The target is a cyclic nucleotide-binding domain-containing protein from an uncultured Caudovirales phage.

Target sequence: MNDLELPAYVSREQVQRLQSEMAVMPQAELVTEHQFSPGMYMRKVFRPAGTLIVGKVHKKPHFFLCAKGTIIAWTEGGMKRLEAGDIVESQPGTKRVTLAVTDAIGITIHRTDLTDLDEIEAELIEPDMTALFDSNNKLKVTVNELIGELV

Starting binder sequence: MTKEQQKEVTAKMTKVLALLGEVEDAEENSDIVSPETIAEKERVFKAAYASLMRSLRKAGGRLVQQ

Backbone model:
């Protein structure tokens, strides 16, 4: 549209504020698969159309691959439309928002020799006291009970 | 999502993030930006956020805050 310009950058702080606003709303769990090979870890997340994800902040660089469908990503690098086959590298400290505009599959690819998900999270992910999801992309039980159908 | 829903939600998300940037900038300069100005920017952000969430809900969207 003529009177809208996309921001050049979306800061980590902007995304953290968005995360705080979303925290009081019902959250979905996504089908997640994990694969390991020596020195490598891939996390594959299935995203139904309309899924909006605020991701965790990583301590190390990693790749994000759109394996299927179309994903819009907002990061410090701006807004990007990712189609099947597109890969972006994420730098440490990046906090990303993504929207699956179709049914989509996203894969993150990480350097690690570890295979225990909790140890991997400790190695790769910055701690966030407000995080709603565990290392296996499952909602923590207490959060579900507090956010649920009380409204 | 229909093509119209994709365009609408994408534009609203971009606007929400831009408005959050304005709130952040104002808060970082709270020594010279009045509390009233900060509150107004927060109100504008909240209205845009509500509009985004309404559009996302109509599109069958779901939220994941990892």
């Amino acid at each position: 549209m003529n009177d809208l310009e996309l921001p050049a950058y979306v800061s980590r702080e902007q995304v953290q504020r968005l995360q705080s606003e979303m925290a009081v709303m019902p959250q979905a769990e996504l089908v997640t698969e994990h694969q390991f090979s020596p020195g490598m870890y891939m996390r594959k997340v299935f995203r139904p159309a309309g899924t909006l994800i605020v991701g965790k902040v990583h301590k190390k660089p990693h790749f994000f691959l759109c394996a299927k469908g179309t994903i819009i990503a907002w990061t410090e690098g701006g807004m990007k439309r990712l189609e099947a086959g597109d890969i972006v590298e994420s730098q440490p400290g990046t906090k990303r928002v993504t929207l699956a505009v179709t049914d989509a599959i996203g894969i993150t690819i990480h350097r690690t020799d570890l295979t225990d998900l909790d140890e991997i999270e400790a190695e790769l992910i910055e701690p966030d006291m407000t995080a709603l999801f565990d290392s296996n992309n499952k909602l923590k039980v207490t959060v579900n009970e507090l956010i649920g159908e009380l409204v | 999502m229909t093509k119209e829903q994709q365009k609408e939600v994408t534009a609203k998300m971009t606007k929400v993030l831009a408005l959050l940037g304005e709130v952040e900038d104002a808060e970082e300069n709270s020594d010279i930006v009045s509390p009233e100005t900060i509150a107004e920017k927060e109100r504008v952000f909240k209205a845009a956020y509500a509009s985004l969430m309404r559009s996302l809900r109509k599109a069958g969207g779901r939220l994941v805050q990892q």

All structures and outcomes here are computed predictions, and none has been tested by experiment.

What happens when the starting binder receives Gln6→Phe and Gln66→Trp?

Prediction: Computed binding goes down, so the starting design remains the current lead. Binder Phe6 adds target Ile72 and Leu99 to an existing contact with Val101, while binder Trp66 keeps target Ile53 and Lys56 and also reaches Val45, Phe133 and Asn137. Elsewhere, binder Thr10 and Leu20 lose touch with target Met79 and Arg17, respectively. The larger rings may disturb the overall fit, though neither can be blamed individually.

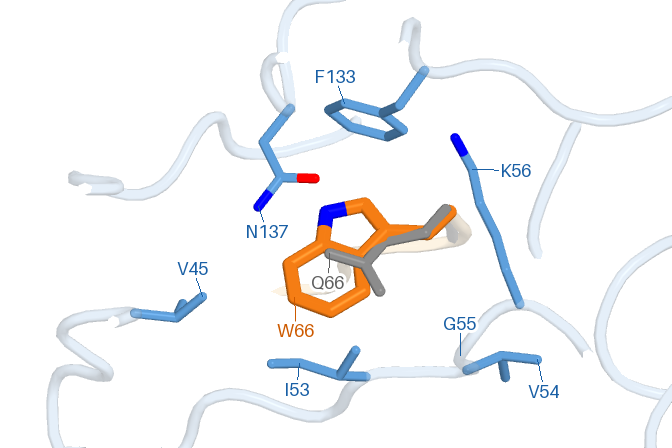
Binder Gln66→Trp near target Val45, Ile53, Lys56 and Phe133, with the old side chain gray, the new one orange and target residues blue. The close-ups each come from a single predicted structure, whose polar contacts are dashed; the text counts only contacts that most of the models share.

How does the binder fare with Leu20→Phe and Gln66→Glu?

Prediction: The pair is a predicted loss. Binder Leu20 rests against target Gln14, Arg17 and Leu18, and phenylalanine gives up Leu18, the hydrophobic member of that group. Binder Glu66 gains a salt bridge to target Arg43. The new charge pair may not repay the lost packing, but the two effects cannot be separated.

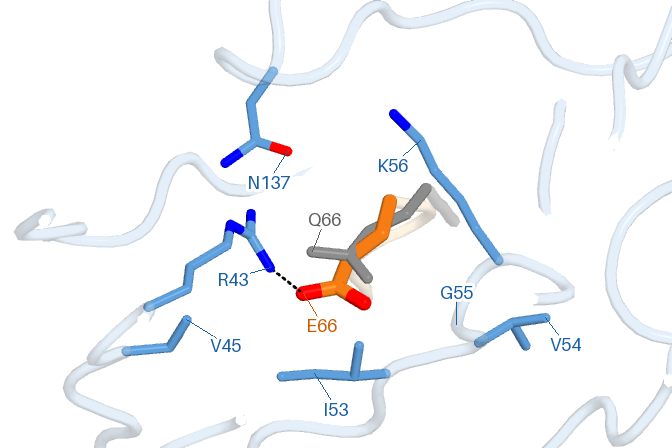
Binder Gln66→Glu beside target Arg43, Ile53, Gly55 and Lys56.

What do Leu17→Lys and Leu63→Arg do together?

Prediction: The modelled interaction gets far weaker. In the current lead, binder Leu17 touches target Val10 and Trp74, and binder Leu63 lies against target Met22, Met25 and Leu52. The variant cannot be placed reliably on the target, so its contacts are unknown. A likely cause is the cost of bringing charged side chains into hydrophobic patches.

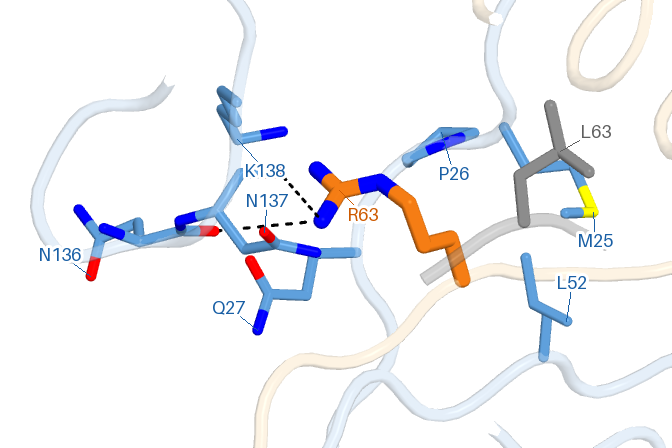
Binder Leu63→Arg, shown with target Met25, Pro26, Gln27 and Leu52.

What follows from Gln65→His, in the binder's C-terminal strand?

Prediction: This edit is predicted to be neutral and is not kept. Like glutamine, binder His65 touches target Gln19 and Leu132 and makes a backbone hydrogen bond to Gln27. It adds a hydrogen bond to target Gln19 and contacts with Ala23 and Ala131, so extra contacts need not bring a benefit.

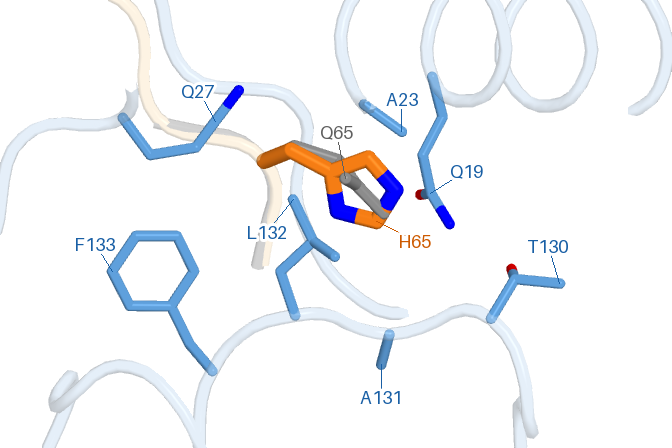
Binder Gln65→His among target Gln19, Ala23, Gln27 and Leu132.

How does Leu63→Met, in the same strand, compare with the current lead?

Prediction: It scores below the current lead. Binder Met63 retains leucine's target partners, Met22, Met25 and Leu52, and the backbone hydrogen bond with Ala28. However, binder Leu56 separates from target Leu52, and binder Met1 from target Gly50. The longer, more flexible side chain may unsettle the surrounding packing despite being hydrophobic.

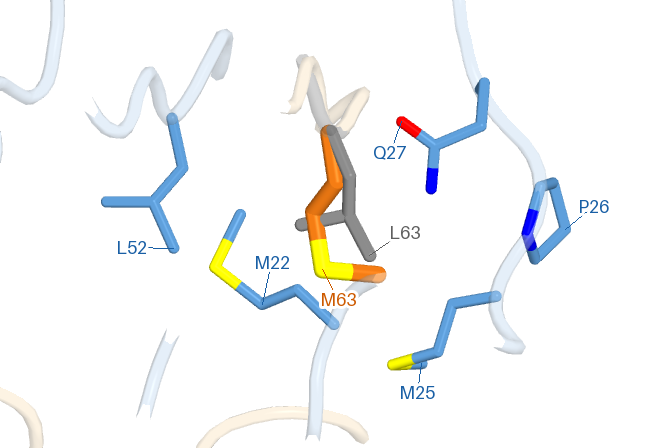
Binder Leu63→Met next to target Met22, Met25 and Leu52.

What is the effect of Gly61→Ala, in the binder loop just before the strand?

Prediction: The result is a large predicted loss. Binder Gly61 only grazes target Gly50, whereas alanine sits against it, and binder Gln66 loses its contact with target Lys56. These small shifts hardly explain the size of the effect. Glycine may permit a backbone turn or a close approach that even a methyl group hinders.

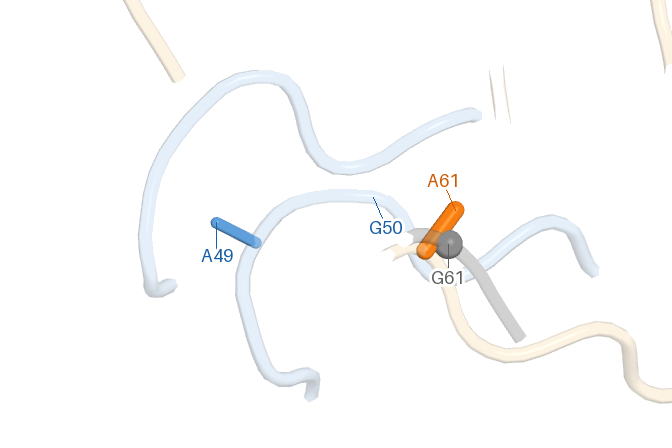
Binder Gly61→Ala opposite target Ala49 and Gly50.

What if the binder takes Leu20→Met and Leu63→Lys?

Prediction: Computed binding goes down sharply. Binder Met20 preserves the contacts with target Gln14, Arg17 and Leu18. Binder Lys63, however, gives up leucine's snug fit against target Met22, Met25 and Leu52 and its backbone hydrogen bond with Ala28, and binder Val64 comes away from target Ile53. A charge in this hydrophobic site is the likelier cause, although it is not tested alone.

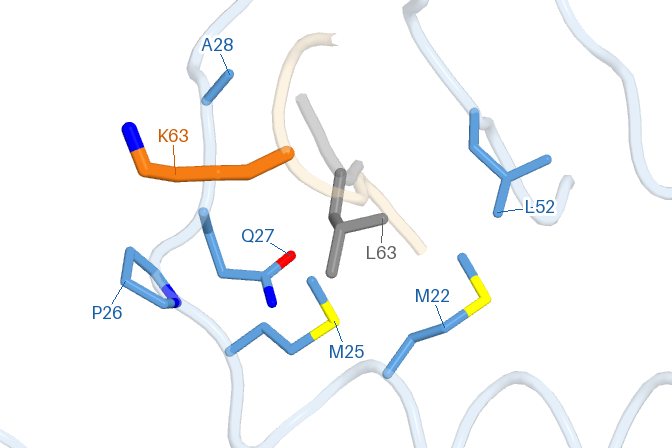
Binder Leu63→Lys with target Met22, Met25, Ala28 and Leu52.

Where do Glu27→Ala and Gln66→Ile leave the binder?

Prediction: The variant scores about level with the current lead, which stays. Binder Glu27 only brushes target Arg17, so alanine, with no lasting contact, sacrifices little. Binder residue 66 moves from target Ile53 and Lys56 toward Gln19, Met22 and Ala23, and trades its backbone partner, target Val54, for Leu132. The binder's tail appears able to settle in more than one way.

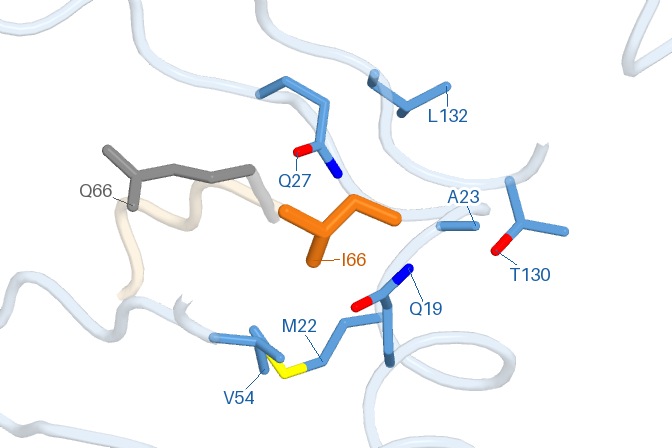
Binder Gln66→Ile near target Gln19, Met22, Val54 and Leu132.

What comes of combining Met1→Tyr with Gln66→Met, at the binder's two ends?

Prediction: The combination is predicted to be strongly deleterious. Binder Tyr1 keeps target Gly50 and Val101 and adds Ala49. Binder Met66 moves toward target Gln19, Met22, Ala23 and Leu132, much as isoleucine does, but loses the backbone hydrogen bond with Val54 without replacing it. Binder Gln65 also loses its bond to target Gln27. A fraying strand end is plausible, though the tyrosine may contribute.

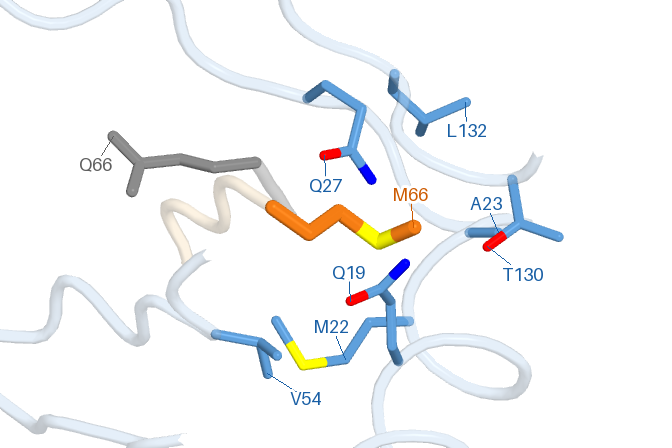
Binder Gln66→Met alongside target Gln19, Met22, Ala23 and Leu132.

How does the binder respond to Leu20→Ile and Leu63→Val?

Prediction: This is a predicted gain, and the variant becomes the current lead. Both residues keep their partners: target Gln14, Arg17 and Leu18 for binder Ile20, and target Met22, Met25, Leu52 and the Ala28 backbone for binder Val63. Binder Phe45 now also touches target Arg17. Valine branches close to the backbone and generally suits strands, which may help, but the credit belongs to the pair.

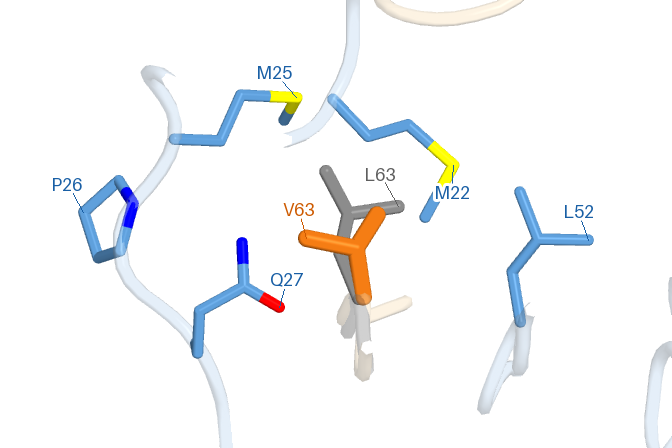
Binder Leu63→Val beside target Met22, Met25 and Leu52.

What does Arg57→Phe do in the binder's second helix?

Prediction: The modelled interaction gets stronger, and the edit is carried forward. Arginine has no persistent target contact, whereas binder Phe57 lies against target Met25, a favorable kind of neighbor for an aromatic ring. Binder Arg62 also gains hydrogen bonds to target Thr51 and the backbone of Pro48 and Ala49, so some of the benefit may be indirect.

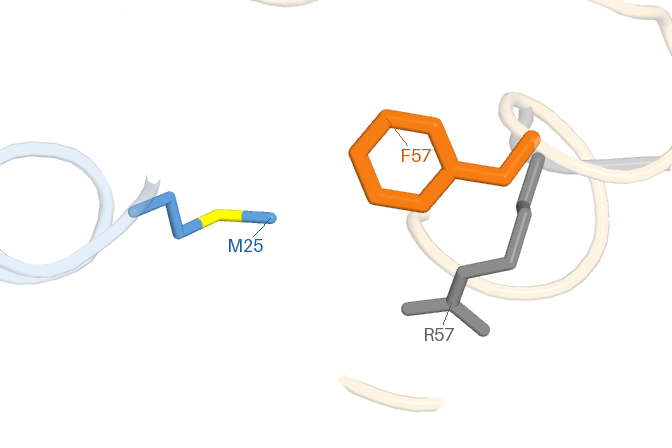
Binder Arg57→Phe with target Met25.

What happens with Met13→Trp and Val16→Leu in the binder's first helix?

Prediction: The variant scores far below the current lead. Binder Trp13 meets the same target residues as methionine, namely Leu18, Leu52, Trp74 and Val97, and binder Leu16 firms up a marginal contact with target Leu18. Yet binder Thr10 loses target Trp74 and Met79, and binder Thr14 loses its hydrogen bond to that tryptophan. The added bulk may lever this stretch of helix away.

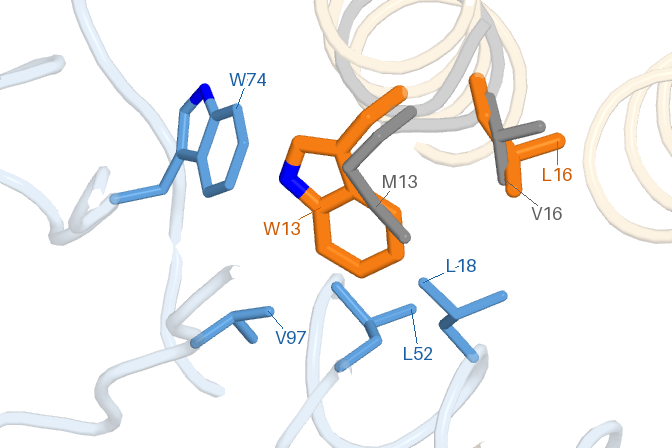
Binder Met13→Trp and Val16→Leu among target Leu18, Leu52, Trp74 and Val97.

What is the outcome of pairing Ile20→Trp with Gly61→Leu?

Prediction: A large predicted loss follows. In the current lead, binder Ile20 contacts target Gln14, Arg17 and Leu18, and binder Gly61 skims target Gly50. No dependable arrangement of the new complex emerges for comparison. Since alanine alone is poorly tolerated at binder position 61, leucine there is a reasonable suspect, but the tryptophan may also be too large.

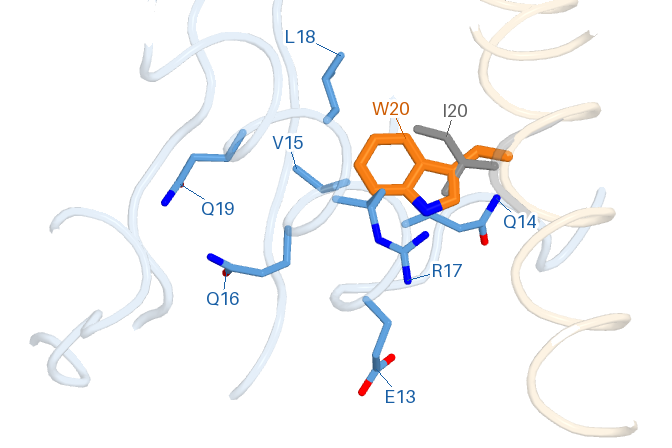
Binder Ile20→Trp, superimposed on the earlier design's pose, near target Gln14, Arg17 and Leu18.

What about Thr10→Val, which replaces a binder hydroxyl with a methyl group?

Prediction: Computed binding is essentially unchanged, and threonine stays. Binder Thr10 touches target Trp74 and Met79, while the similarly shaped valine keeps only Met79. The hydroxyl does not seem essential here.

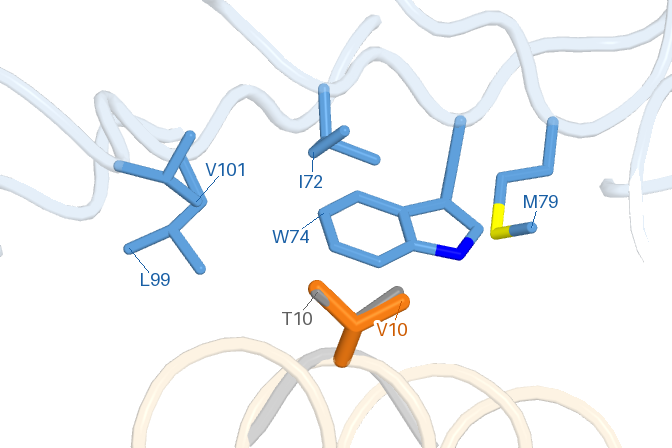
Binder Thr10→Val near target Ile72, Trp74 and Met79.

How do Glu24→Leu and Gln65→Ala affect the binder?

Prediction: Computed binding goes up, and both edits join the current lead. Binder Leu24 keeps the contacts with target Glu13 and Gln14 while removing a negative charge beside Glu13, which may relieve repulsion. Binder Ala65 exchanges target Gln19 for the nonpolar Met22 and Ala23 and retains the backbone hydrogen bond to Gln27. Binder Tyr49 also gains a hydrogen bond to the backbone of target Met22. Either edit, or both, could be responsible.

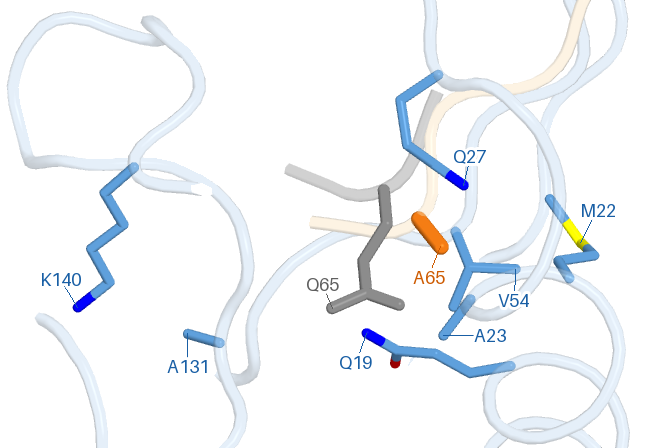
Binder Gln65→Ala with target Gln19, Met22, Ala23 and Gln27.

What results from Leu17→Ile together with Arg62→Leu?

Prediction: The pair is predicted to be neutral and is not adopted. Binder Ile17 still touches target Val10 and Trp74 but leans on Gln14 in place of Leu18. Binder Leu62 loses arginine's side-chain hydrogen bonds, yet remains against target Ala28, Pro48 and Thr51 and keeps its backbone bonds with Gly50 and Leu52. Packing and backbone pairing may matter more there than the charged tip.

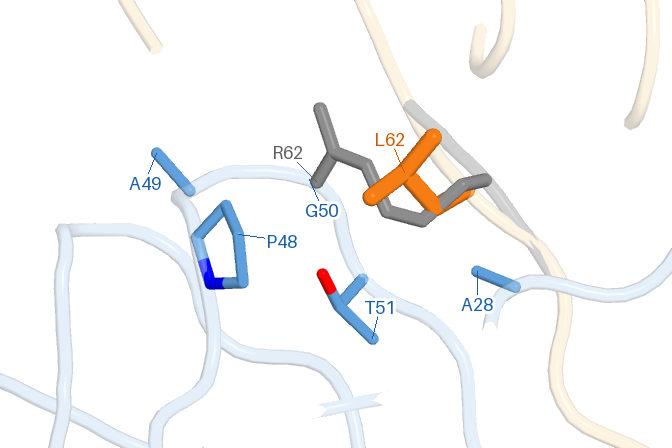
Binder Arg62→Leu next to target Ala28, Pro48 and Thr51.

How does a variant with Leu17→Met and Glu42→Gln compare?

Prediction: The modelled interaction holds steady, and the current lead is unchanged. Binder Met17 keeps target Val10 and Leu18, loses Trp74 and lies against Gln14 and Val15. Binder Gln42 gives up glutamate's salt bridge to target Arg17. Either both changes matter little or they offset each other.

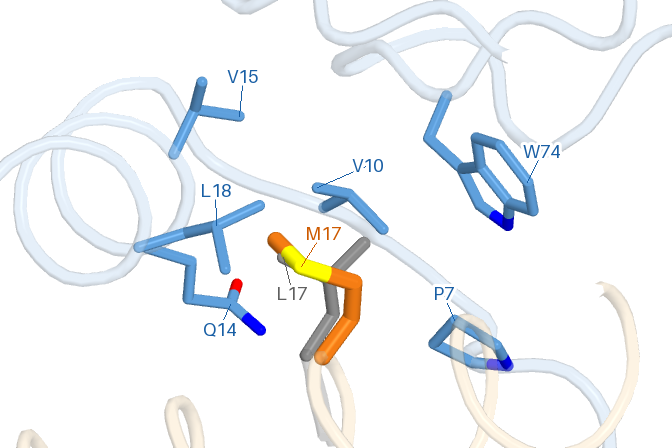
Binder Leu17→Met among target Val10, Gln14, Val15, Leu18 and Trp74.

The best design overall carries Leu20→Ile, Glu24→Leu, Arg57→Phe, Leu63→Val and Gln65→Ala, which together give a large predicted gain over the start.

Final binder sequence: MTKEQQKEVTAKMTKVLALIGEVLDAEENSDIVSPETIAEKERVFKAAYASLMRSLFKAGGRVVAQ

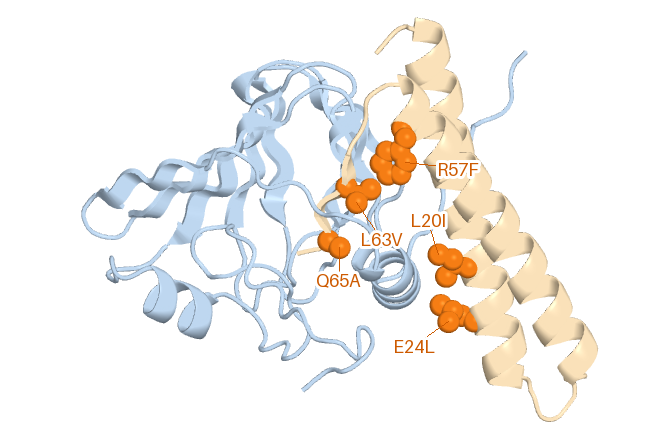
The whole final complex, with the target pale blue, the binder pale orange and side chains that differ from the start as orange spheres.

Against this target, the predictions favor a binder that joins backbone pairing to closely fitted hydrophobic side chains. Binder residues 62 to 66 hydrogen-bond with the target backbone at Ala28, Gly50, Leu52 and Val54. Within and around that binder segment, the favored choices are glycine at 61, a compact hydrophobic residue such as valine at 63 and glutamine at 66, with alanine fitting well at 65. Binder position 62 appears to accept leucine as well as arginine.

On the binder's first helix, the predictions favor medium-sized nonpolar side chains at 13, 17 and 20, covering the target surface around Leu18 and Trp74, and probably an uncharged residue at 24, beside target Glu13. On the second helix, an aromatic ring at 57 joins binder Tyr49 and Met53 around target Met25, and this is the only predicted gain traced to a single edit.

The predictions argue against adding a side chain at binder position 61 or placing methionine at 63. Less certainly, because the evidence comes from paired edits, they also disfavor positive charge at 17 or 63, large rings at 13 or 20, and changes that cost the binder's tail its backbone hydrogen bonds.